# Substitutions in a minibinder against a Bacteroidota tRNA-binding protein

The target was a tRNA-binding protein from Bacteroidota.

Target sequence: MILDNLFKSFRDLDIRVGTVIDAEFLKKAIKPSYKLKIDFGIIGVLKSSAQITKLYDAEKLVGTQVIAVVNFPKKQVANVMSECLVLGIVNDDEVILLRPDFEVKNGLKIS

Starting binder sequence: GLSEAEIIDIALNLLRREMKKEPDFSEKAFERFADDFRKAMGNGKIRIADKPDEDDTLEERLQLMFLRMGVFWKLIYPRLQ

All structures and binding effects described here were predicted by computation, and none was measured experimentally.

Variant 1 changed the binder's leucine 15 to alanine and glutamate 18 to leucine. Predicted binding was much weaker than for the starting design, which remained the incumbent. In the binder's first helix, Leu15 had rested against the target's Phe7 and Phe10, while Glu18 had touched Phe7 near the target's similarly charged Asp4. The variant could not be placed reliably on the target. Lost cover for the aromatic rings may have outweighed any relief from charge repulsion.

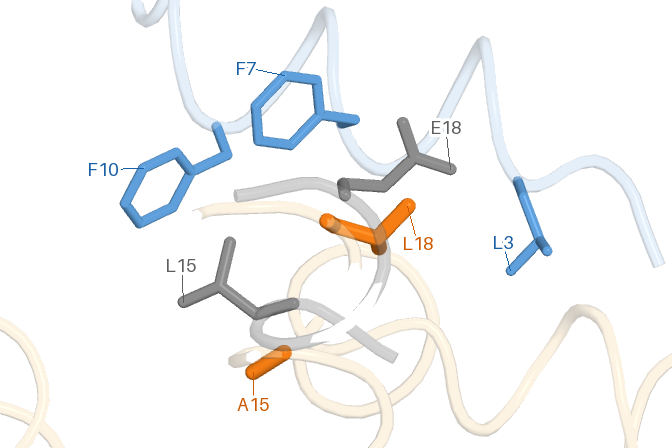
Leucine 15 to alanine and glutamate 18 to leucine, overlaid on the earlier pose near target Leu3, Phe7 and Phe10, with old side chains gray, new ones orange and target residues blue. Throughout, dashed lines are the polar contacts of just the one model drawn; some don't hold up in repeat predictions, and the text doesn't count them.

Variant 2 changed arginine 47 to tyrosine and aspartate 50 to asparagine. Predicted affinity was essentially unchanged, and neither substitution was kept. On the binder's strand, Tyr47 preserved the contact with target Val90 and added a backbone hydrogen bond to Gly88. In the following loop, Asn50 stayed against target Leu85 and hydrogen-bonded to the backbone of Ser49. Added hydrogen bonds need not pay off, since polar groups give up water to form them.

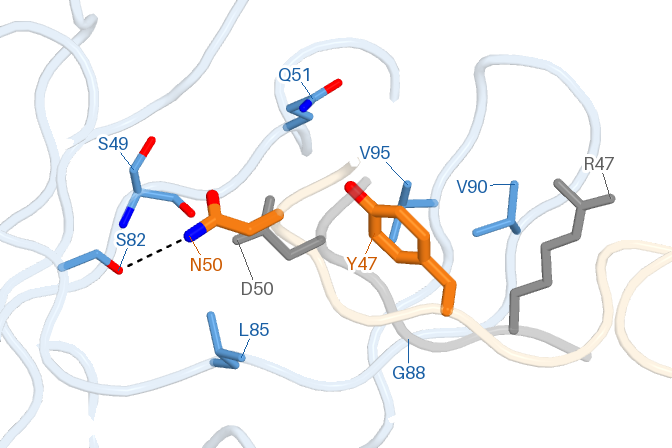
Arginine 47 to tyrosine and aspartate 50 to asparagine, with target Ser49, Leu85, Gly88 and Val90.

Variant 3 changed glutamate 54 to proline and tryptophan 73 to glutamine. The pair was expected neither to help nor to hurt, so the incumbent stood. Loop position 54 had no lasting target contact in either form. In the third helix, Gln73 lay against target Phe10 as tryptophan had, suggesting that a large ring was unnecessary there. Elsewhere, binder Leu67 lost contact with target Leu85.

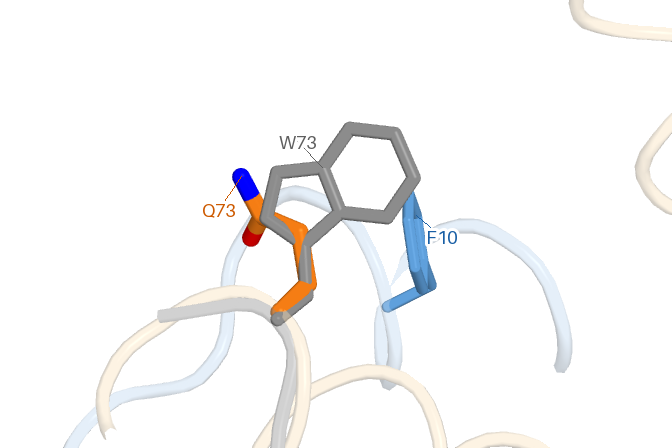
Tryptophan 73 to glutamine, beside target Phe10.

Variant 4 changed methionine 19 to glutamate and valine 71 to serine. Predicted affinity decreased sharply, and the variant was discarded. Met19 had only grazed target Phe7, but Val71, in the third helix, had sat against target Leu13 and Leu87. No dependable pose emerged. Both substitutions put polar groups beside greasy surfaces, a plausible cost in either place.

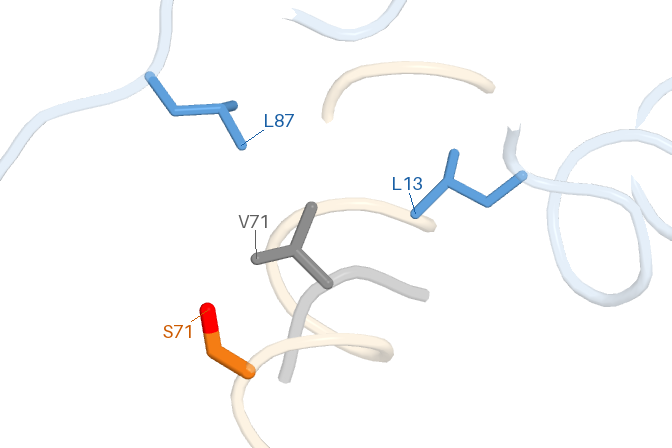
Valine 71 to serine, overlaid on the earlier pose with target Leu13 and Leu87.

Variant 5 changed arginine 17 to glutamate, leucine 67 to isoleucine and tryptophan 73 to proline. Predicted binding was far weaker, and none was retained. Arg17 had made no persistent target contact, whereas Leu67 had reached the target's Leu13, Val69, Phe72 and Leu85, and Trp73 its Phe10. The new complex was unresolved. Proline lacks the backbone hydrogen a helix needs, and isoleucine branches close to the backbone, so distortion of the third helix was one possible cause.

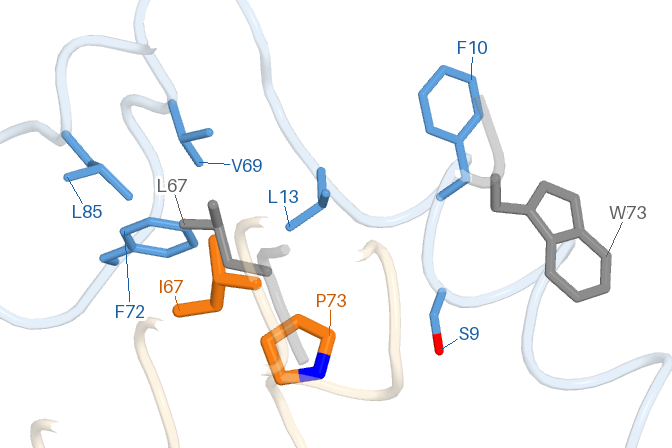
Leucine 67 to isoleucine and tryptophan 73 to proline, with target Phe10, Leu13, Val69, Phe72 and Leu85.

Variant 6 changed lysine 45 to methionine and phenylalanine 66 to tryptophan. This was expected to hurt, and the incumbent stayed. Lys45, in a loop, had brushed target Ile89 and Val90, while Phe66 had packed from the third helix against target Leu6 and Phe7. The variant's placement was uncertain; the larger ring may have fitted poorly against the target's helix.

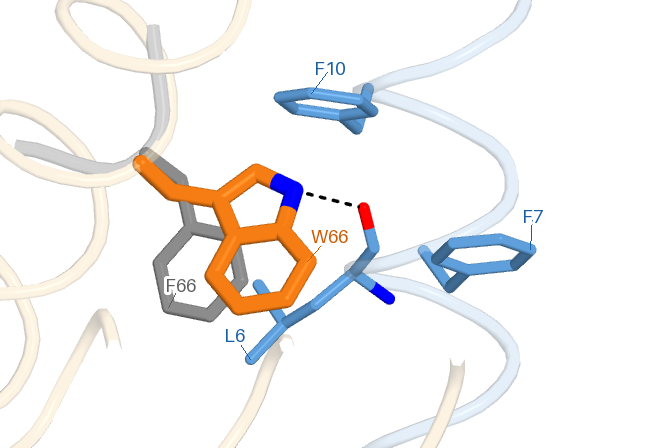
Phenylalanine 66 to tryptophan, with target Leu6, Phe7 and Phe10.

Variant 7 changed leucine 15, arginine 47 and tryptophan 73 each to phenylalanine. A large decrease in predicted affinity ruled it out. The old residues had contacted the target's Phe7 and Phe10, Val90, and Phe10 respectively, and no trustworthy pose replaced that arrangement. Because positions 47 and 73 had already tolerated other side chains, crowding at position 15 seemed the likeliest, though unproven, explanation.

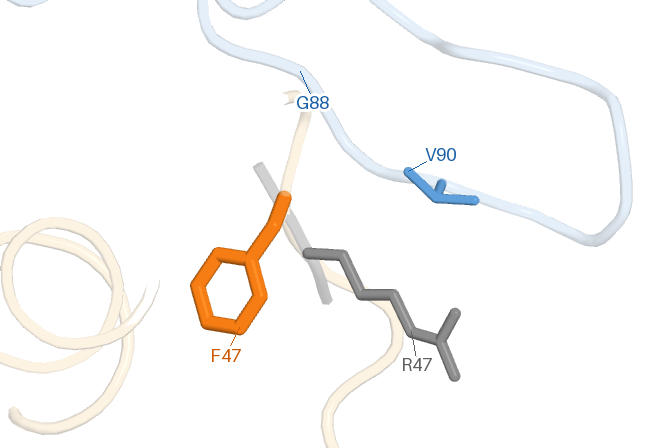
Arginine 47 to phenylalanine, with target Gly88 and Val90.

Variant 8 changed glycine 44 to serine and glutamine 63 to asparagine. Predicted binding was much weaker, and both were dropped. Gly44 had barely reached target Val90, while Gln63, in the third helix, had lain against target Leu6, Phe72 and Pro73. The binding mode became unclear. Asparagine may have been too short for that surface, or the loop may have needed glycine's flexibility.

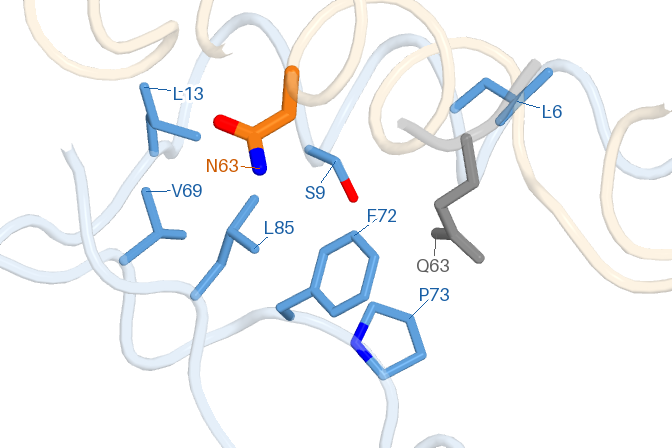
Glycine 44 to serine and glutamine 63 to asparagine were paired, and the latter is overlaid on the earlier pose with target Leu6, Phe72 and Pro73.

Variant 9 changed aspartate 55 to tyrosine and glutamate 60 to glutamine. These were expected to hurt badly and were not kept. Neither loop residue Asp55 nor helical Glu60 had held a steady target contact, yet the variant had no credible pose. The contacts did not explain this result.

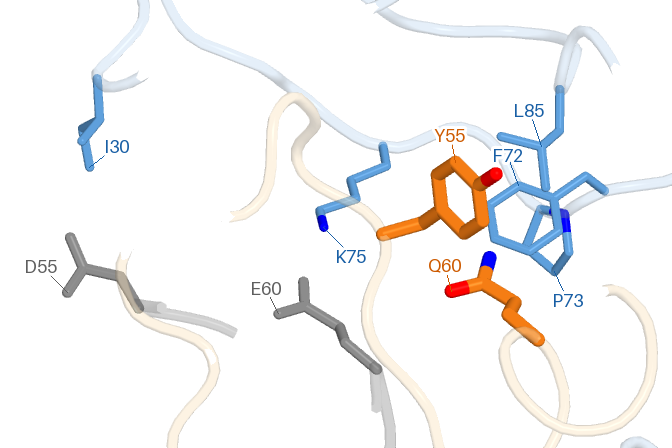
Aspartate 55 to tyrosine and glutamate 60 to glutamine, overlaid on the earlier pose near target Ile30, Phe72 and Lys75.

Variant 10 changed aspartate 53 to glutamine and glycine 70 to tryptophan. Predicted affinity decreased, leaving the incumbent in place. Loop residue Asp53 had skimmed target Lys75, and Gly70, in the third helix, had skimmed target Phe10 and Leu13. The variant did not dock convincingly. A glycine facing the target can mark a close approach with little room for a side chain, though the lost negative charge might also have mattered.

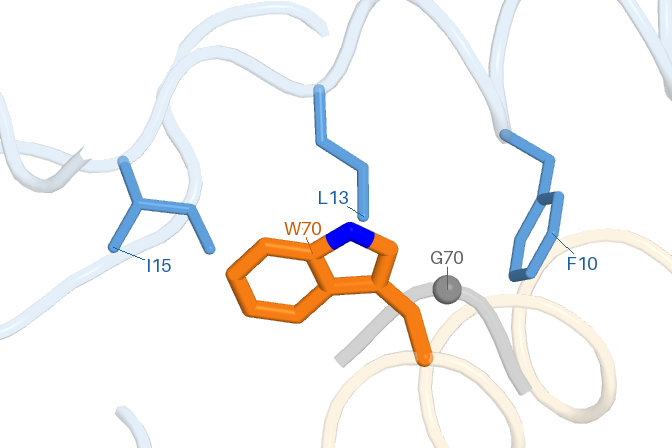
Glycine 70 to tryptophan, with target Phe10, Leu13 and Ile15.

Variant 11 changed glutamate 18 and leucine 67 both to alanine. Predicted binding was stronger, and this became the incumbent. Ala18 still touched target Phe7 but placed no negative charge near target Asp4. Ala67 kept target Phe72 while giving up Leu13, Val69 and Leu85. Less repulsion, easier seating or alanine's preference for helices could each have contributed, and the two substitutions were not separated. Predicted affinity did not simply follow the extent of contact.

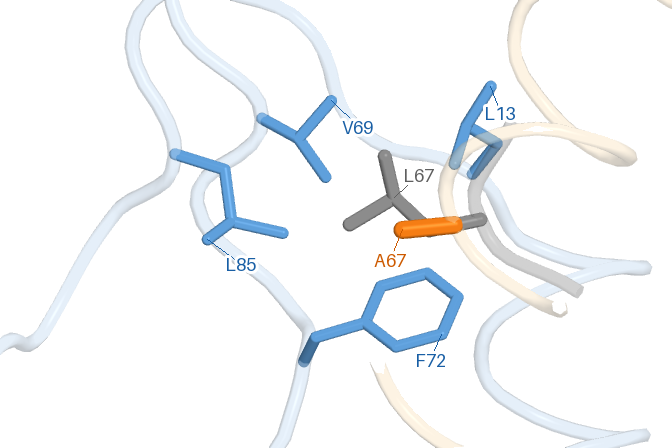
Leucine 67 to alanine, with target Leu13, Val69, Phe72 and Leu85.

Variant 12 changed leucine 64 to isoleucine and methionine 69 to proline. Against the new incumbent, predicted affinity decreased steeply, and both were rejected. Leu64 had contacted target Leu85, and Met69 target Phe10. No reliable complex was obtained. As in variant 5, a proline in the third helix may have disrupted the backbone that presented these side chains.

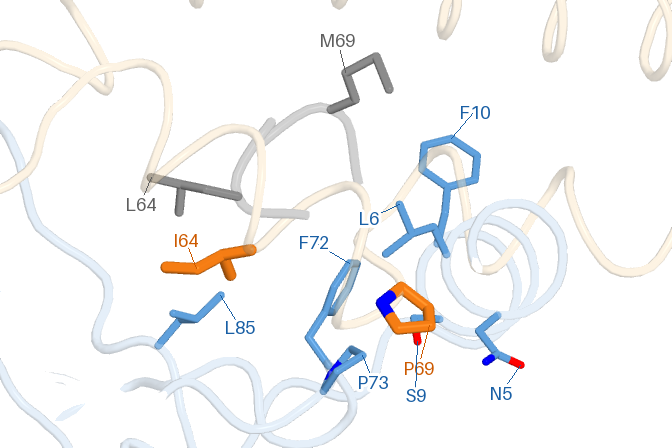
Leucine 64 to isoleucine and methionine 69 to proline, overlaid on the earlier pose with target Phe10, Phe72 and Leu85.

Variant 13 changed leucine 15 to isoleucine, alanine 49 to serine and leucine 75 to methionine. Predicted binding was far weaker, so the incumbent held. Leu15 had covered target Phe7 and Phe10, Ala49 had shared a backbone hydrogen bond with target Val86, and Leu75 had met target Ile15. Despite the conservative substitutions, the pose was indeterminate. Another setback involving position 15 suggested that leucine's shape mattered, although it was never replaced alone.

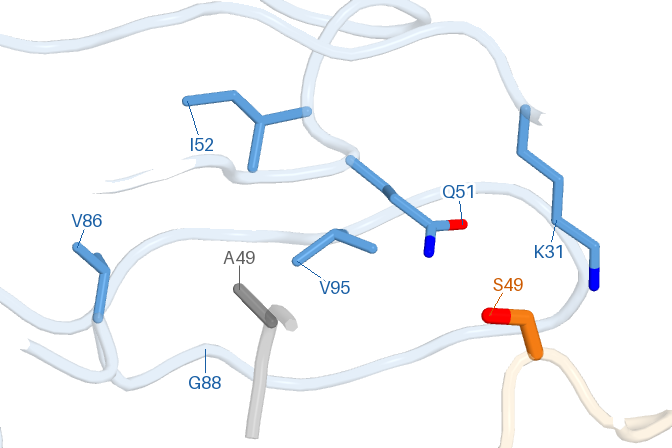
Alanine 49 to serine, overlaid on the earlier pose with target Gln51, Ile52 and Val86.

Variant 14 changed methionine 69 to tyrosine and glycine 70 to leucine. The combination was expected to hurt greatly and was set aside. Met69 had leaned on target Phe10, and Gly70 had lightly touched Phe10 and Leu13. The variant found no convincing position, possibly because added bulk held the third helix away from the target.

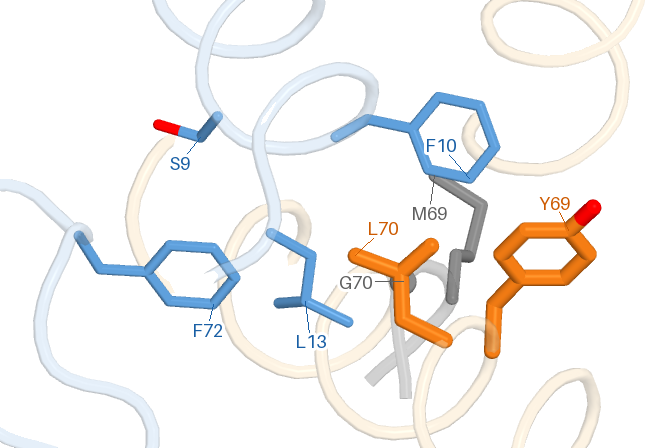
Methionine 69 to tyrosine and glycine 70 to leucine, with target Phe10, Leu13 and Phe72.

Variant 15 changed glutamate 22 to leucine, isoleucine 48 to threonine and glycine 70 to asparagine. Predicted affinity decreased drastically, and nothing carried forward. The old contacts were all slight: Glu22 with target Phe7, Ile48 with the target strand from Leu85 to Gly88, and Gly70 with target Phe10 and Leu13. The new arrangement was uncertain. Crowding at position 70 again fitted the result, as did a more polar residue facing the strand's leucines.

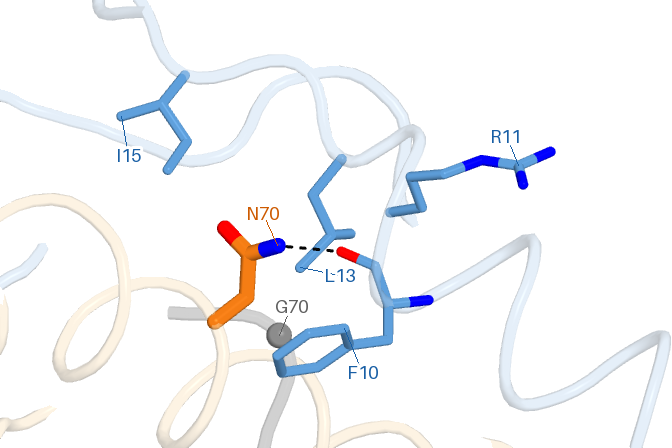
Glycine 70 to asparagine, with target Phe10, Arg11, Leu13 and Ile15.

Variant 16 changed methionine 19 to asparagine and arginine 47 to alanine. Predicted binding was much weaker, and the incumbent remained. Met19 had rested on target Phe7 and Arg47 on target Val90, but the variant yielded no secure pose. Both replacements were shorter and may have left those nonpolar groups uncovered.

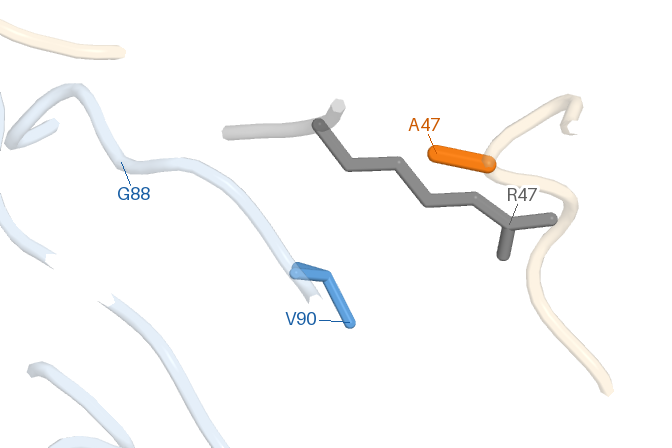
Arginine 47 to alanine, overlaid on the earlier pose with target Gly88 and Val90.

Variant 17 changed aspartate 50 to asparagine and lysine 51 to proline. Predicted affinity increased, making this the incumbent. Asn50 traded contact with target Leu85 for a hydrogen bond to the backbone of target Ser49. Binder Pro51 kept lysine's packing and backbone hydrogen bond with target Gln51 but lost Val90, while binder Glu60 gained contact with target Lys75. Asn50 had brought no evident gain in variant 2, so proline may have contributed by stiffening the loop, although the backgrounds differed.

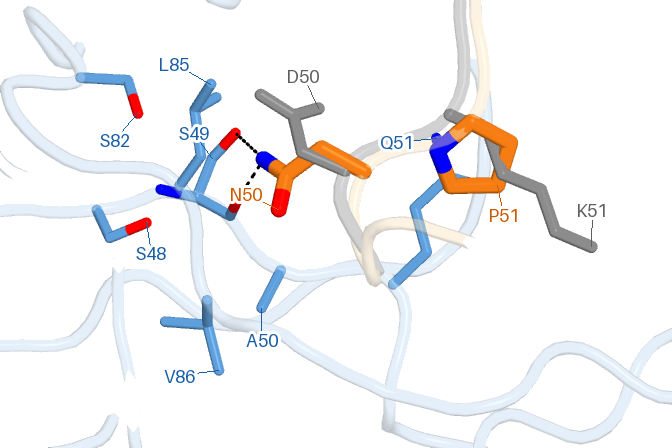
Aspartate 50 to asparagine and lysine 51 to proline, with target Ser49, Gln51 and Leu85.

Variant 18 changed isoleucine 48 to phenylalanine, asparagine 50 to glutamine and tyrosine 77 to tryptophan. Together they were expected to help, and all were kept. Where Ile48 had packed against target Leu85, Phe48 also reached Val69 and Leu87. The longer Gln50 hydrogen-bonded to target Ser49 and packed against it and Val77. Position 77 of the binder had no steady contact before or after. Binder Ala49 gained contact with target Ala50 and a backbone hydrogen bond to Gln51, and binder Leu64 met target Leu85. Fuller packing around the strand plausibly explained the gain, though no substitution was isolated.

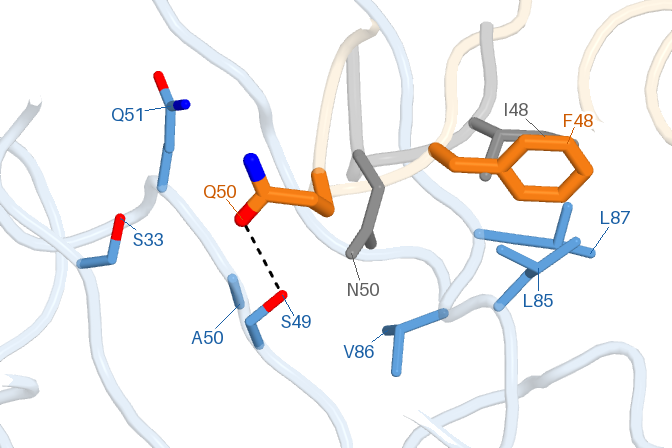
Isoleucine 48 to phenylalanine and asparagine 50 to glutamine, with target Ser49, Leu85 and Leu87.

Variant 18 was the best design overall, with a confidently modelled interface and much stronger predicted binding than the start. It carried Ala18, Phe48, Gln50, Pro51, Ala67 and Trp77.

Final binder sequence: GLSEAEIIDIALNLLRRAMKKEPDFSEKAFERFADDFRKAMGNGKIRFAQPPDEDDTLEERLQLMFARMGVFWKLIWPRLQ

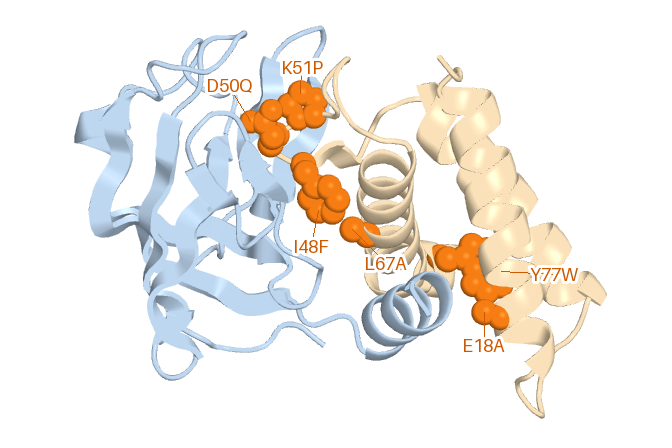
The final complex, with the target pale blue, the binder pale orange and side chains differing from the start as orange spheres.

The predictions favored nonpolar cover for the target's Leu3, Leu6, Phe7 and Phe10, supplied by binder Leu14, Leu15, Met19, Phe66 and Met69, with a small neutral residue at position 18. Along the third helix, they favored a long side chain at 63, small residues at 67 and 70, and hydrophobic Val71 and Leu75 against target Leu87 and Ile15.

At the target's strands, they favored a sizeable side chain at binder position 47 over Val90, an aromatic ring at 48 against Val69, Leu85 and Leu87, and backbone hydrogen bonds from positions 47 and 49. A neutral amide at 50 and proline at 51 suited the adjoining loop. Binder Glu22 and Asp56 formed salt bridges with target Arg11 and Lys75.

The predictions disfavored variants that put proline in the third helix, added a side chain at 70, replaced Leu15 or made positions 19 or 71 polar. Because substitutions always came in groups, these preferences remained inferences.